The target was an HU domain-containing protein from Eubacteriales, or possibly one domain of it.

Target sequence: MRLQIYMSPMLSERLCKEALDKQMKPCELADQILKDHFGIREDKEDYQKALHNLIEEIDQFLKDDEKVKKVGGTFTLLDFESFRSIGTPAVRSAVGRGIAKYFKERKDVEYCRDANGEICRTRSRHAAIYKIRQD

Starting minibinder sequence: MTEEEIKKVKELAGKRYEAIKDKEDEDLTDEEWVFLAGYALAVFGKDKVTEELGFQDEEDFNALKDESENSLTKEELEIFKKAFKEYQ

Predicted starting complex, target first:
């Protein structure tokens, strides 16, 4: 999530200097400082945890024949709470890449493609549509 | 993008792309990742970015455009400018 805040010139200057010394972006350092202040601890494995939860949710969905039939054999990642709840763009992108690798190993799910070979996408968000293969 | 525009991107950015494309996700810096995604979008197109980098919807593509302003140099932004515009 992107958040805009106003900083005094002195605060901004000190944040940028410390970020440079630590070889980080100012926004990354600010995020770390705020998390430390509020006692929020995030594992370096936030991506791994998010990916695991999403895979588990997808696997449960794919085993439920009634739910699969109800949606007509297609889905998007936005259909799953584990994907929608990812608030950090970098984590979301890494999860998407992990899912792409996961689905390459499966034989039962593929991208839904149109007559031109292009990936089908929803109208509202242009989300990539997956098709469940019936073999 | 036209074949000439794609050729220009490859000419200007291709060496850096080849140097980073095979890095593991954990070895890529944020700047390298943004560059990789920008190059893939410009040269290979939206579907390839979805297939290989996991971009699912317009939120992911808009985030790439926004992050590129923070992560890429002015020269890099100019190289990928048209690709980022085509997904608006």
């Amino acid at each position: 999530m992107r958040l805009q805040i106003y900083m005094s010139p002195m605060l901004s200057e000190r944040l940028c200097k410390e970020a440079l010394d630590k070889q980080m972006k100012p926004c990354e350092l600010a995020d770390q400082i705020l998390k430390d202040h509020f006692g929020i601890r995030e594992d370096k494995e936030d991506y791994q945890k998010a990916l695991h939860n999403l895979i588990e949710e997808i696997d449960q969905f794919l085993k439920d024949d009634e739910k699969v039939k109800k949606v007509g054999g297609t889905f998007t990642l936005l259909d799953f709470e584990s994907f929608r709840s990812i608030g950090t763009p970098a984590v979301r992108s890494a999860v998407g890449r992990g899912i792409a690798k996961y689905f390459k190993e499966r034989k039962d799910v593929e991208y839904c493609r149109d007559a031109n070979g292009e990936i089908c996408r929803t109208r509202s968000r242009h989300a990539a549509i997956y098709k469940i293969r019936q073999d | 993008m036209t074949e000439e525009e794609i050729k220009k991107v490859k000419e200007l950015a291709g060496k850096r792309y080849e140097a980073i494309k095979d890095k593991e996700d954990e070895d890529l810096t944020d700047e390298e990742w943004v560059f990789l995604a920008g190059y893939a979008l410009a040269v290979f197109g939206k579907d390839k970015v979805t297939e290989e980098l996991g971009f699912q919807d317009e939120e992911d593509f808009n985030a790439l455009k926004d992050e590129s302003e923070n992560s890429l140099t002015k020269e890099e932004l100019e190289i990928f400018k048209k690709a980022f515009k085509e997904y608006q």

All structures and effects on binding described here were computational predictions, and none was measured.

## Step 1: Position 25

The first substitution changed binder aspartate 25 to leucine. This loop aspartate had rested against the target's Arg97 and formed salt bridges with Arg97 and Lys101. Compared with the starting design, the variant was predicted to bind better, and it became the baseline.

Leu25 gave up the salt bridges and packed against the target's Ala94, while binder Trp33 and Phe55 gained contacts with Ala90 and Ser93. A nonpolar side chain probably suited the small residues of this target helix better than a carboxylate did.

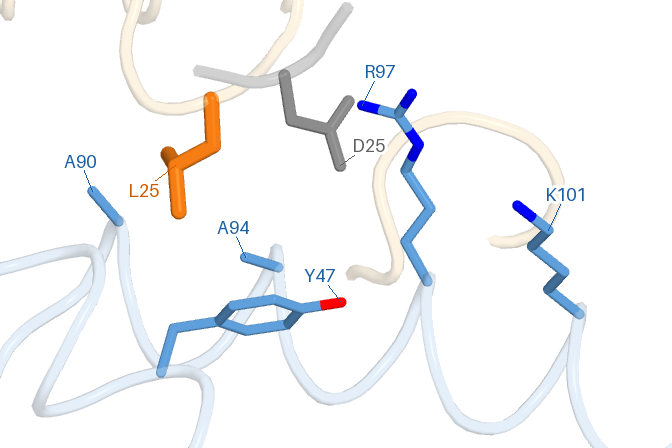
Aspartate 25 (old side chain, gray) to leucine (new, orange), with target residues including Ala94, Arg97 and Lys101 in blue. Here and below, any dashes link polar atoms that lie close in one sampled model; the text counts only contacts that most of the models share.

## Step 2: Position 57

Binder aspartate 57 was changed to glutamate. From its loop, the aspartate had touched the target's Leu78 and Ala127 and paired with Arg92 and Arg125. The variant was expected to bind about as well as the baseline, which was retained.

Glu57 kept the same partners, although binder Glu59 lost its salt bridge to Arg92. The site apparently tolerated a longer side chain that preserved the charge.

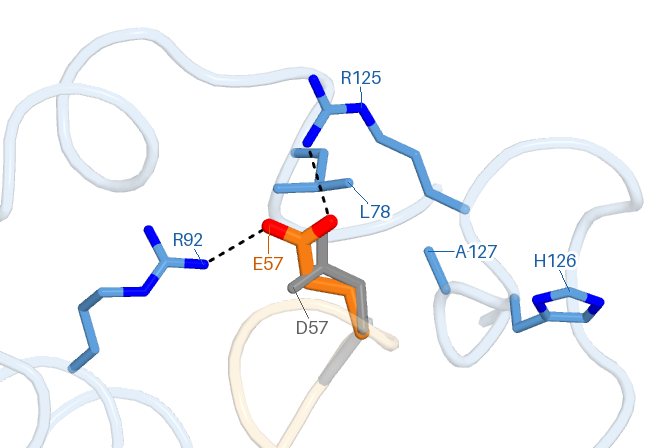
Aspartate 57 to glutamate, with target Leu78, Arg92, Arg125 and Ala127.

## Step 3: Positions 47 and 56

This step changed binder aspartate 47 to lysine and glutamine 56 to glutamate. Asp47, in helix 3, had bridged to the target's Arg121 and hydrogen-bonded to the Ile119 backbone. Gln56, in the following loop, had lain against the target's Leu77 and Phe83, bonding to Tyr111 through its side chain and to Arg121 and Ala128 through its backbone. The variant showed greatly reduced predicted binding and was dropped.

No reliable bound arrangement emerged, so new contacts could not be assigned. Lysine may have repelled Arg121, but this step could not separate the two substitutions.

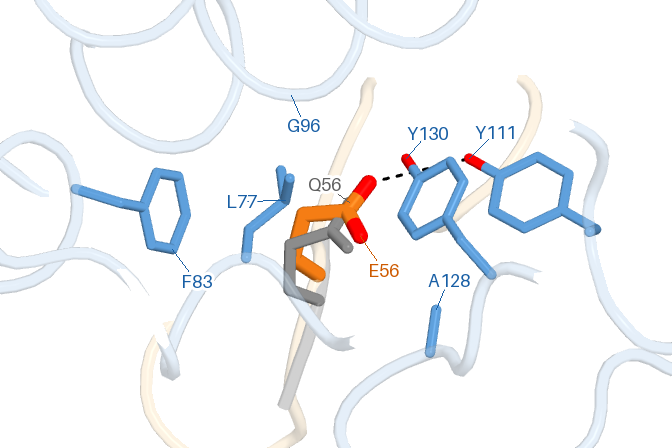
Glutamine 56 to glutamate, with target Leu77, Phe83, Tyr111 and Ala128.

## Step 4: Position 26

Binder glutamate 26, a loop residue that had formed a salt bridge with the target's Lys44, was changed to isoleucine. With this substitution the design became a stronger binder in the prediction, and it replaced the baseline.

Ile26 settled against the target's Asp43, Tyr47 and Val91. Covering the tyrosine ring and the valine with a branched hydrocarbon was probably worth more than the ion pair, since surface salt bridges must compete with water.

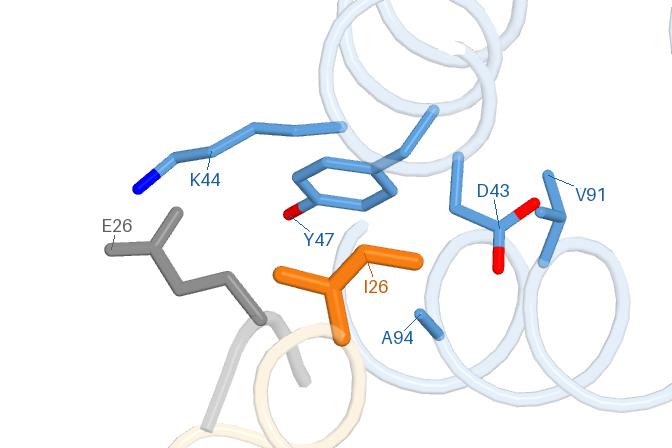
Glutamate 26 to isoleucine, with the old binder laid onto the new pose, beside target Asp43, Lys44, Tyr47 and Val91.

## Step 5: Position 55

Binder phenylalanine 55, which had leaned from its loop onto the target's Ser93, was changed to tyrosine. The computed result was much weaker binding, and the baseline stood.

Tyr55 still touched Ser93, but binder Trp33 lost its hydrogen bond to that serine and its contact with Pro89, and binder Ile26 left Val91. The added hydroxyl may have been hard to accommodate, unsettling the surrounding packing.

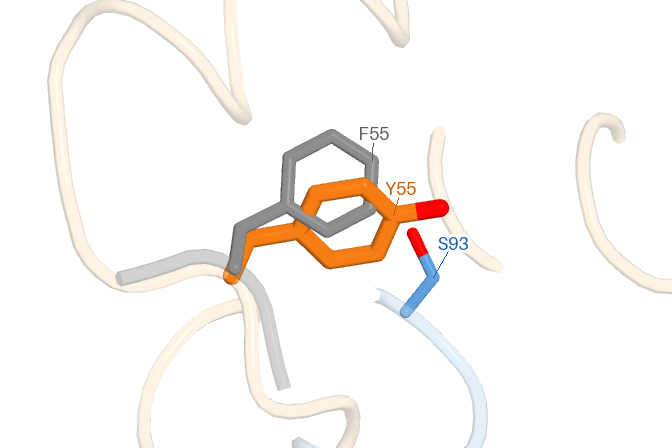
Phenylalanine 55 to tyrosine, with target Ser93.

## Step 6: Position 56

Binder glutamine 56, which had sat against the target's Leu77 and Phe83 and bonded to Tyr111, was changed to glutamate, this time alone. Set against the baseline, its predicted binding was judged worse, and it was not kept.

Glu56 held the nonpolar contacts and bonded to the target's Tyr130, but the bonds to Tyr111 and Arg121 disappeared. Glutamate resembles glutamine in shape, yet its side chain cannot donate a hydrogen bond, and its charge was probably costly in these nonpolar surroundings.

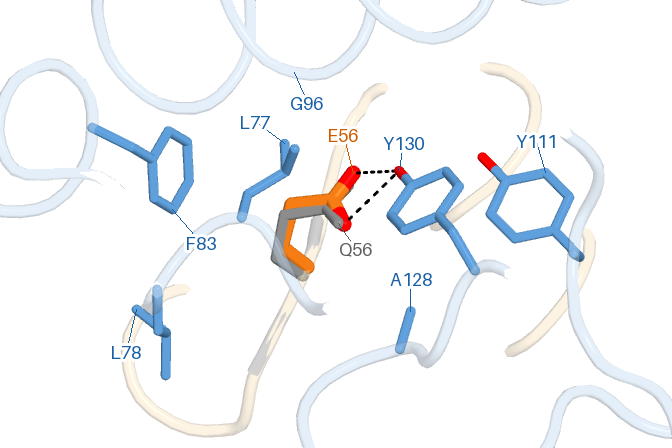
Glutamine 56 to glutamate, with target Leu77, Phe83, Tyr111 and Tyr130.

## Step 7: Position 56

Binder glutamine 56, with the same target partners as before, was next changed to tyrosine. Relative to the baseline, the variant was predicted to be by far the weaker binder, and it was discarded.

Tyr56 reached more of the target, including Gly96 and Tyr130, and kept a hydrogen bond to Tyr111. Like glutamate, however, it lost the backbone bond to Arg121. The bulky ring may have strained the loop's fit, a cost that broader contact did not repay.

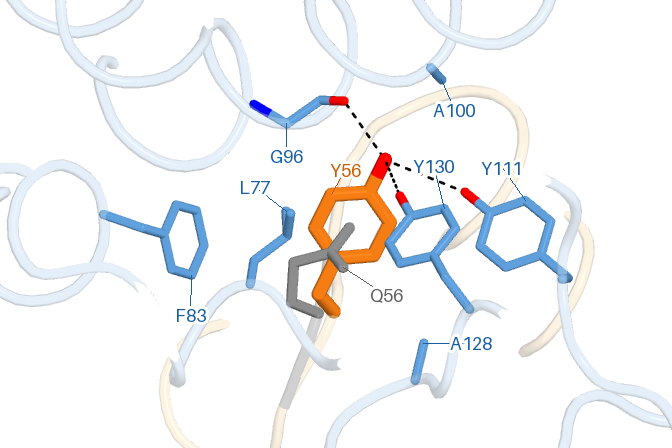
Glutamine 56 to tyrosine, with target Leu77, Phe83, Gly96, Tyr111 and Tyr130.

## Step 8: Position 57

Binder aspartate 57, the partner of the target's Arg92 and Arg125, was changed to isoleucine. The variant showed sharply reduced binding in the model, leaving the baseline in place.

Ile57 still touched the target's Leu78 and Ala127 but could not pair with the arginines, and binder Leu53 lost its backbone bond to Ser93. Because glutamate had been tolerated here, the negative charge was probably the essential feature.

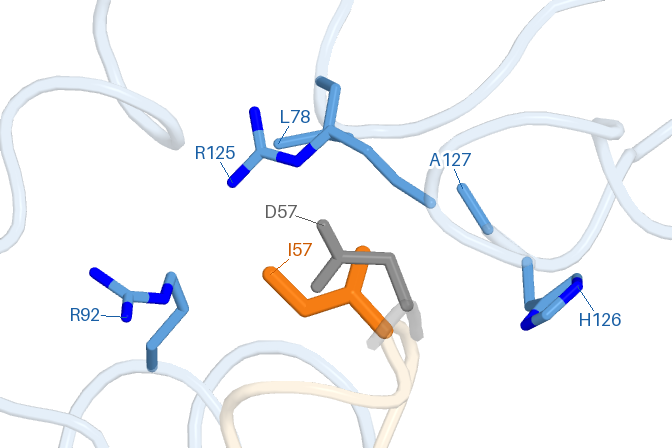
Aspartate 57 to isoleucine, with target Leu78, Arg92, Arg125 and Ala127.

## Step 9: Position 27

Binder aspartate 27, a loop residue with no persistent target contact, was changed to glutamate. The design ended up with predicted binding much like that of the baseline, and the substitution was not adopted.

Glu27 only grazed the target's Lys44. A conservative change at the rim of the interface presumably had little to gain or lose.

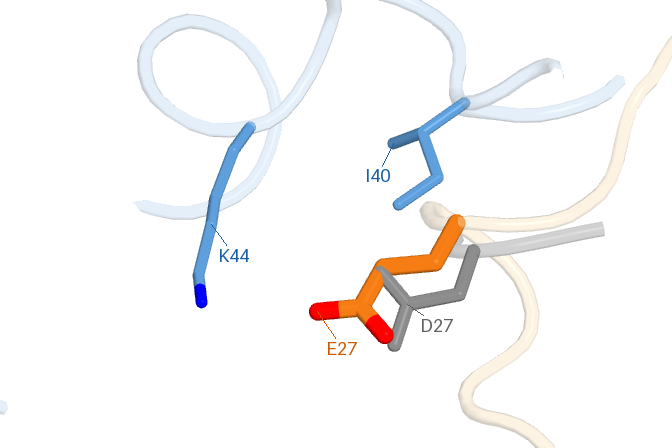
Aspartate 27 to glutamate, with target Ile40 and Lys44.

## Step 10: Position 25

Binder leucine 25, by then resting on the target's Ala94 and Arg97, was changed back to aspartate. The calculation gave far weaker binding, so leucine stayed.

Asp25 regained a salt bridge to Arg97, but the packing on Ala94 vanished, and binder Ile26 lost the target's Asp43, Tyr47 and Val91. The two loop residues appeared to work together, with a nonpolar residue at 25 helping to seat its neighbor.

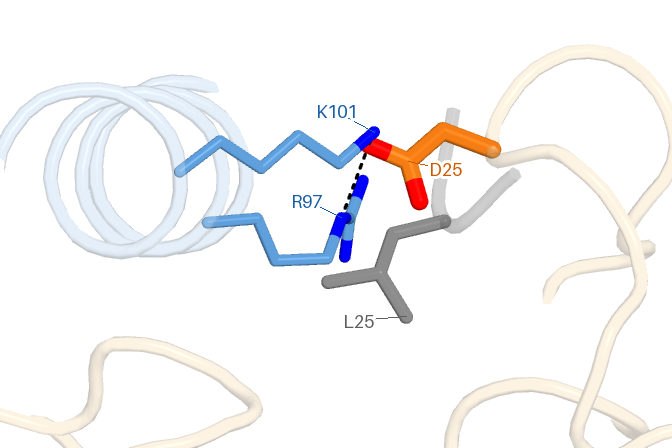
Leucine 25 to aspartate, with the old binder laid onto the new pose, beside target Arg97 and Lys101.

## Step 11: Positions 31 and 53

Binder glutamate 31 was changed to aspartate and leucine 53 to glutamate. Glu31, in helix 2, had made no lasting target contact, while Leu53, in helix 3, had bonded through its backbone to the target's Ser93. Compared with the baseline, predicted binding was judged much worse, and both substitutions were set aside.

Asp31 remained clear of the target. Glu53 gained a salt bridge to Arg97 but lost the Ser93 bond, and binder Ile26 slipped off Val91. Removing the leucine may have disturbed local packing, although neither substitution was examined alone.

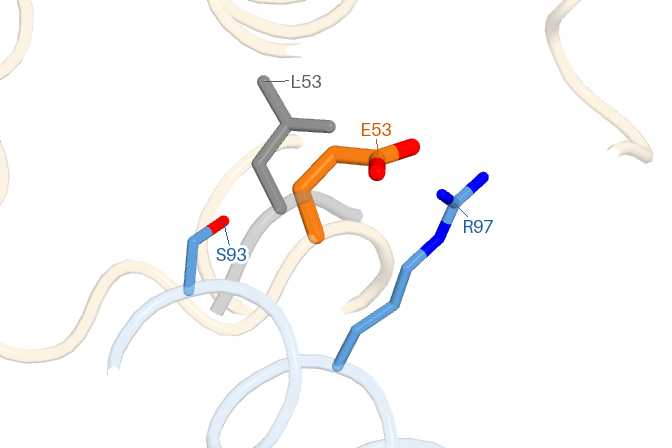
Leucine 53 to glutamate, with target Ser93 and Arg97.

## Step 12: Position 51

Binder glutamate 51, in helix 3, was changed to phenylalanine. It had touched the target's Tyr111 and formed a salt bridge with Arg113. The variant was expected to be a much weaker binder than the baseline and went no further.

Phe51 kept the contact with Tyr111 but offered Arg113 no countercharge. Aromatic packing apparently could not replace the ion pair.

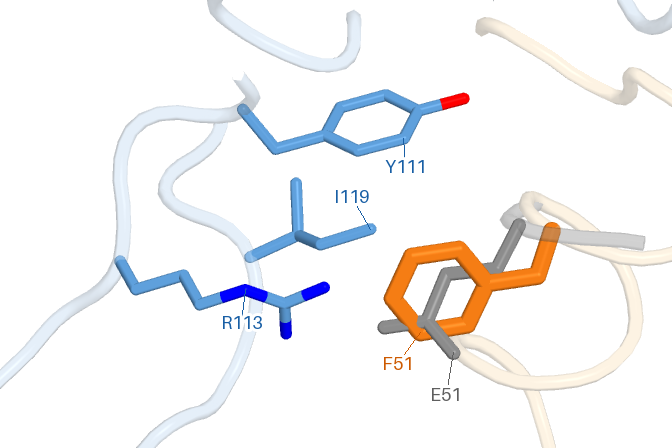
Glutamate 51 to phenylalanine, with target Tyr111, Arg113 and Ile119.

## Step 13: Positions 32 and 35

Binder glutamate 32 and phenylalanine 35 were both changed to glutamine. Neither of these helix 2 residues had touched the target consistently. The variant showed improved predicted binding and became the baseline.

The glutamines also stayed off the target, and the hydrogen bonds from binder Trp33 to Ser93 and from the binder's Thr50 backbone to Tyr111 were lost. The contacts therefore did not explain the gain, and neither substitution could be credited individually.

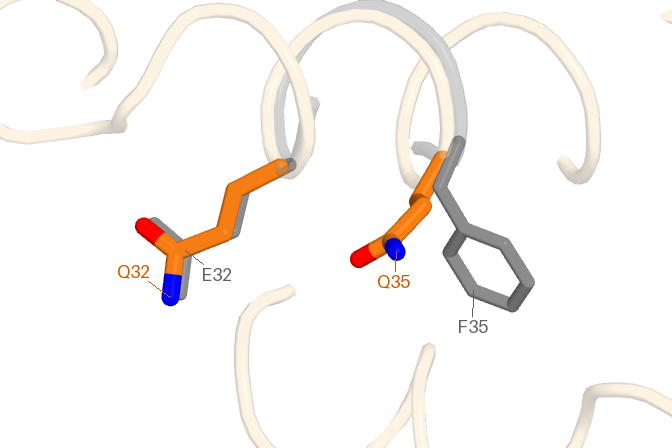
Glutamate 32 and phenylalanine 35 to glutamine, with no target residue close enough to be drawn.

## Step 14: Positions 31 and 58

Binder glutamate 31 was changed to asparagine and glutamate 58 to aspartate. Glu31 had lacked a regular target partner, whereas Glu58, in helix 4, had bonded to the target's His126 and, backbone to backbone, to Arg125. With both substitutions the design became a weaker binder in the model, so the baseline was kept.

Asp58 preserved those interactions, and Asn31 reached the backbone of the target's Gln23, while binder Trp33 lost contact with Ala90. These shifts gave no clear cause for the decline.

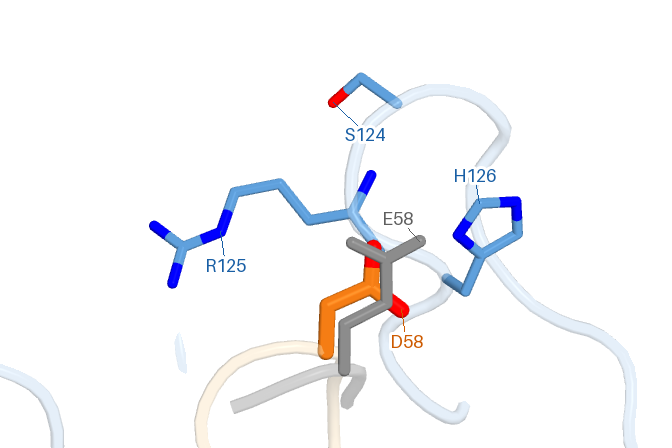
Glutamate 58 to aspartate, with target Ser124, Arg125 and His126.

## Step 15: Positions 47 and 56

Binder aspartate 47 to lysine and glutamine 56 to glutamate were combined again on the newer baseline. Asp47 had still engaged the target's Ile119 and Arg121, and Gln56 the site around Leu77, Phe83 and Tyr111. Far weaker binding was computed, and the pair was rejected.

Once more the binder could not be placed reliably. Glu56 alone had been less damaging in step 6, which suggested that Lys47 added to the loss.

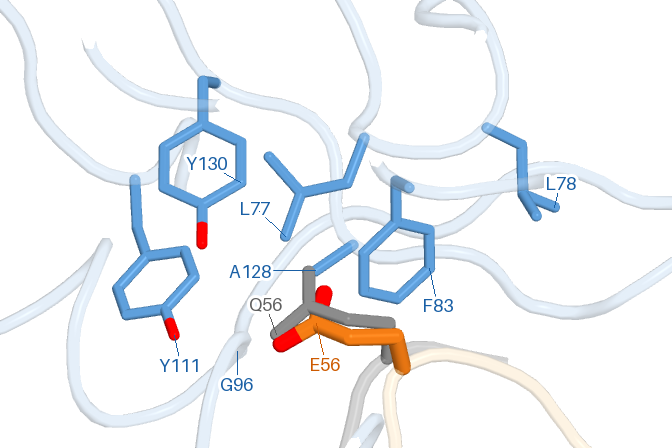
Glutamine 56 to glutamate, with target Leu77, Phe83, Tyr111 and Ala128.

## Step 16: Position 34

Binder valine 34, in helix 2 and without a stable target contact, was changed to threonine. Against the baseline, its predicted binding was judged worse, and valine was retained.

Thr34 made no regular contact either, so the interface offered no explanation. Exchanging a methyl group for a hydroxyl may have weakened the binder's own packing.

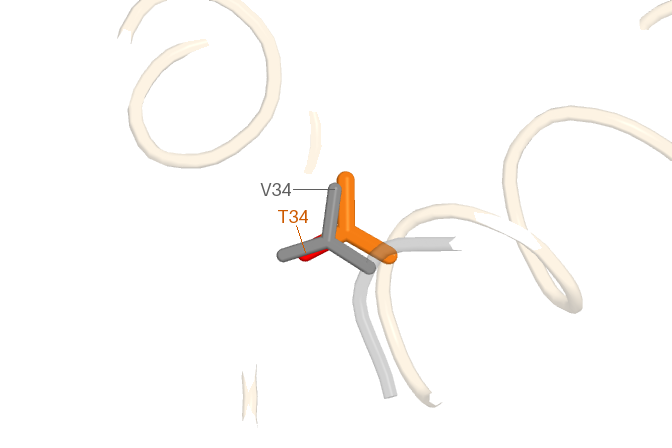
Valine 34 to threonine, with no target residue close enough to be drawn.

## Step 17: Position 47

Binder aspartate 47, which had paired with the target's Arg121 and bonded to the Ile119 backbone, was changed to arginine. The variant was predicted to be considerably weaker than the baseline and was not carried forward.

Arg47 lay against the target's Glu118 and Ile119, but lost both polar interactions and brought a positive charge near Arg113. Consistent with the lysine variants, this arginine-rich loop seemed to need an acidic partner.

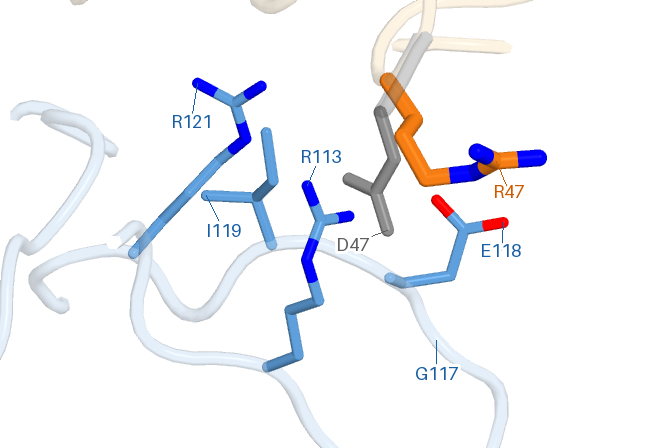
Aspartate 47 to arginine, with target Arg113, Glu118, Ile119 and Arg121.

## Step 18: Position 25

Binder leucine 25, which had packed against the target's Ala94 and Arg97, was changed to isoleucine. The variant showed improved binding in the prediction and was adopted.

Ile25 kept both contacts and added the target's Ser93. The backbone of binder Lys23 gained a hydrogen bond to Arg97, and binder Trp33 recovered its bond to Ser93. Branching closer to the backbone probably fitted the loop more snugly to the target helix.

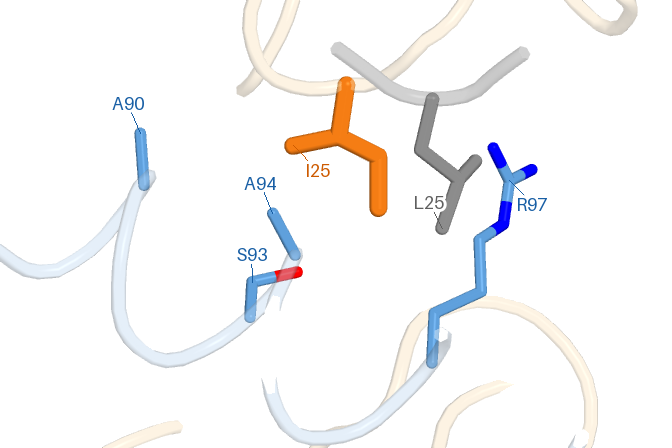
Leucine 25 to isoleucine, with target Ala90, Ser93, Ala94 and Arg97.

## The final design

The best design came from step 18 and differed from the start by Ile25, Ile26, Gln32 and Gln35. It was predicted to bind far better than the starting design, with a confidently modelled interface.

Final sequence: MTEEEIKKVKELAGKRYEAIKDKEIIDLTDEQWVQLAGYALAVFGKDKVTEELGFQDEEDFNALKDESENSLTKEELEIFKKAFKEYQ

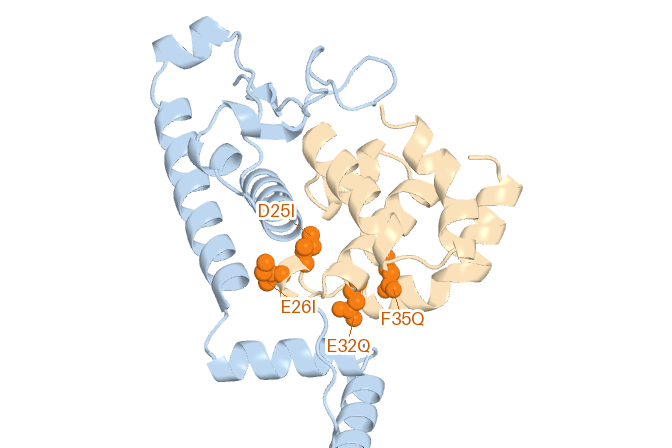
The final complex, with the target in pale blue, the binder in pale orange and the side chains that differ from the start as orange spheres.

## What the target favored

The predictions favored branched nonpolar residues at binder positions 25 and 26, covering the target's Ser93, Ala94, Tyr47 and Val91, with Trp33 and Phe55 packed against the Ser93 helix. Around the target's other arginines they favored acids: binder Asp47 for Arg121, Glu51 for Arg113, and aspartate or glutamate at 57 for Arg92 and Arg125, supported by Glu59 and Asp60. At binder position 56 they preferred glutamine, a neutral, slender side chain that could lie against the target's Leu77 and Phe83 while bonding to Tyr111.

They disfavored acids at binder positions 25 and 26, positive charge at 47, nonpolar replacements at 51 and 57, charge or bulk at 56, and added hydroxyls at 34 and 55. Extra contacts alone did not ensure better predicted binding, and residues off the interface also mattered, as the paired glutamines at 32 and 35 showed.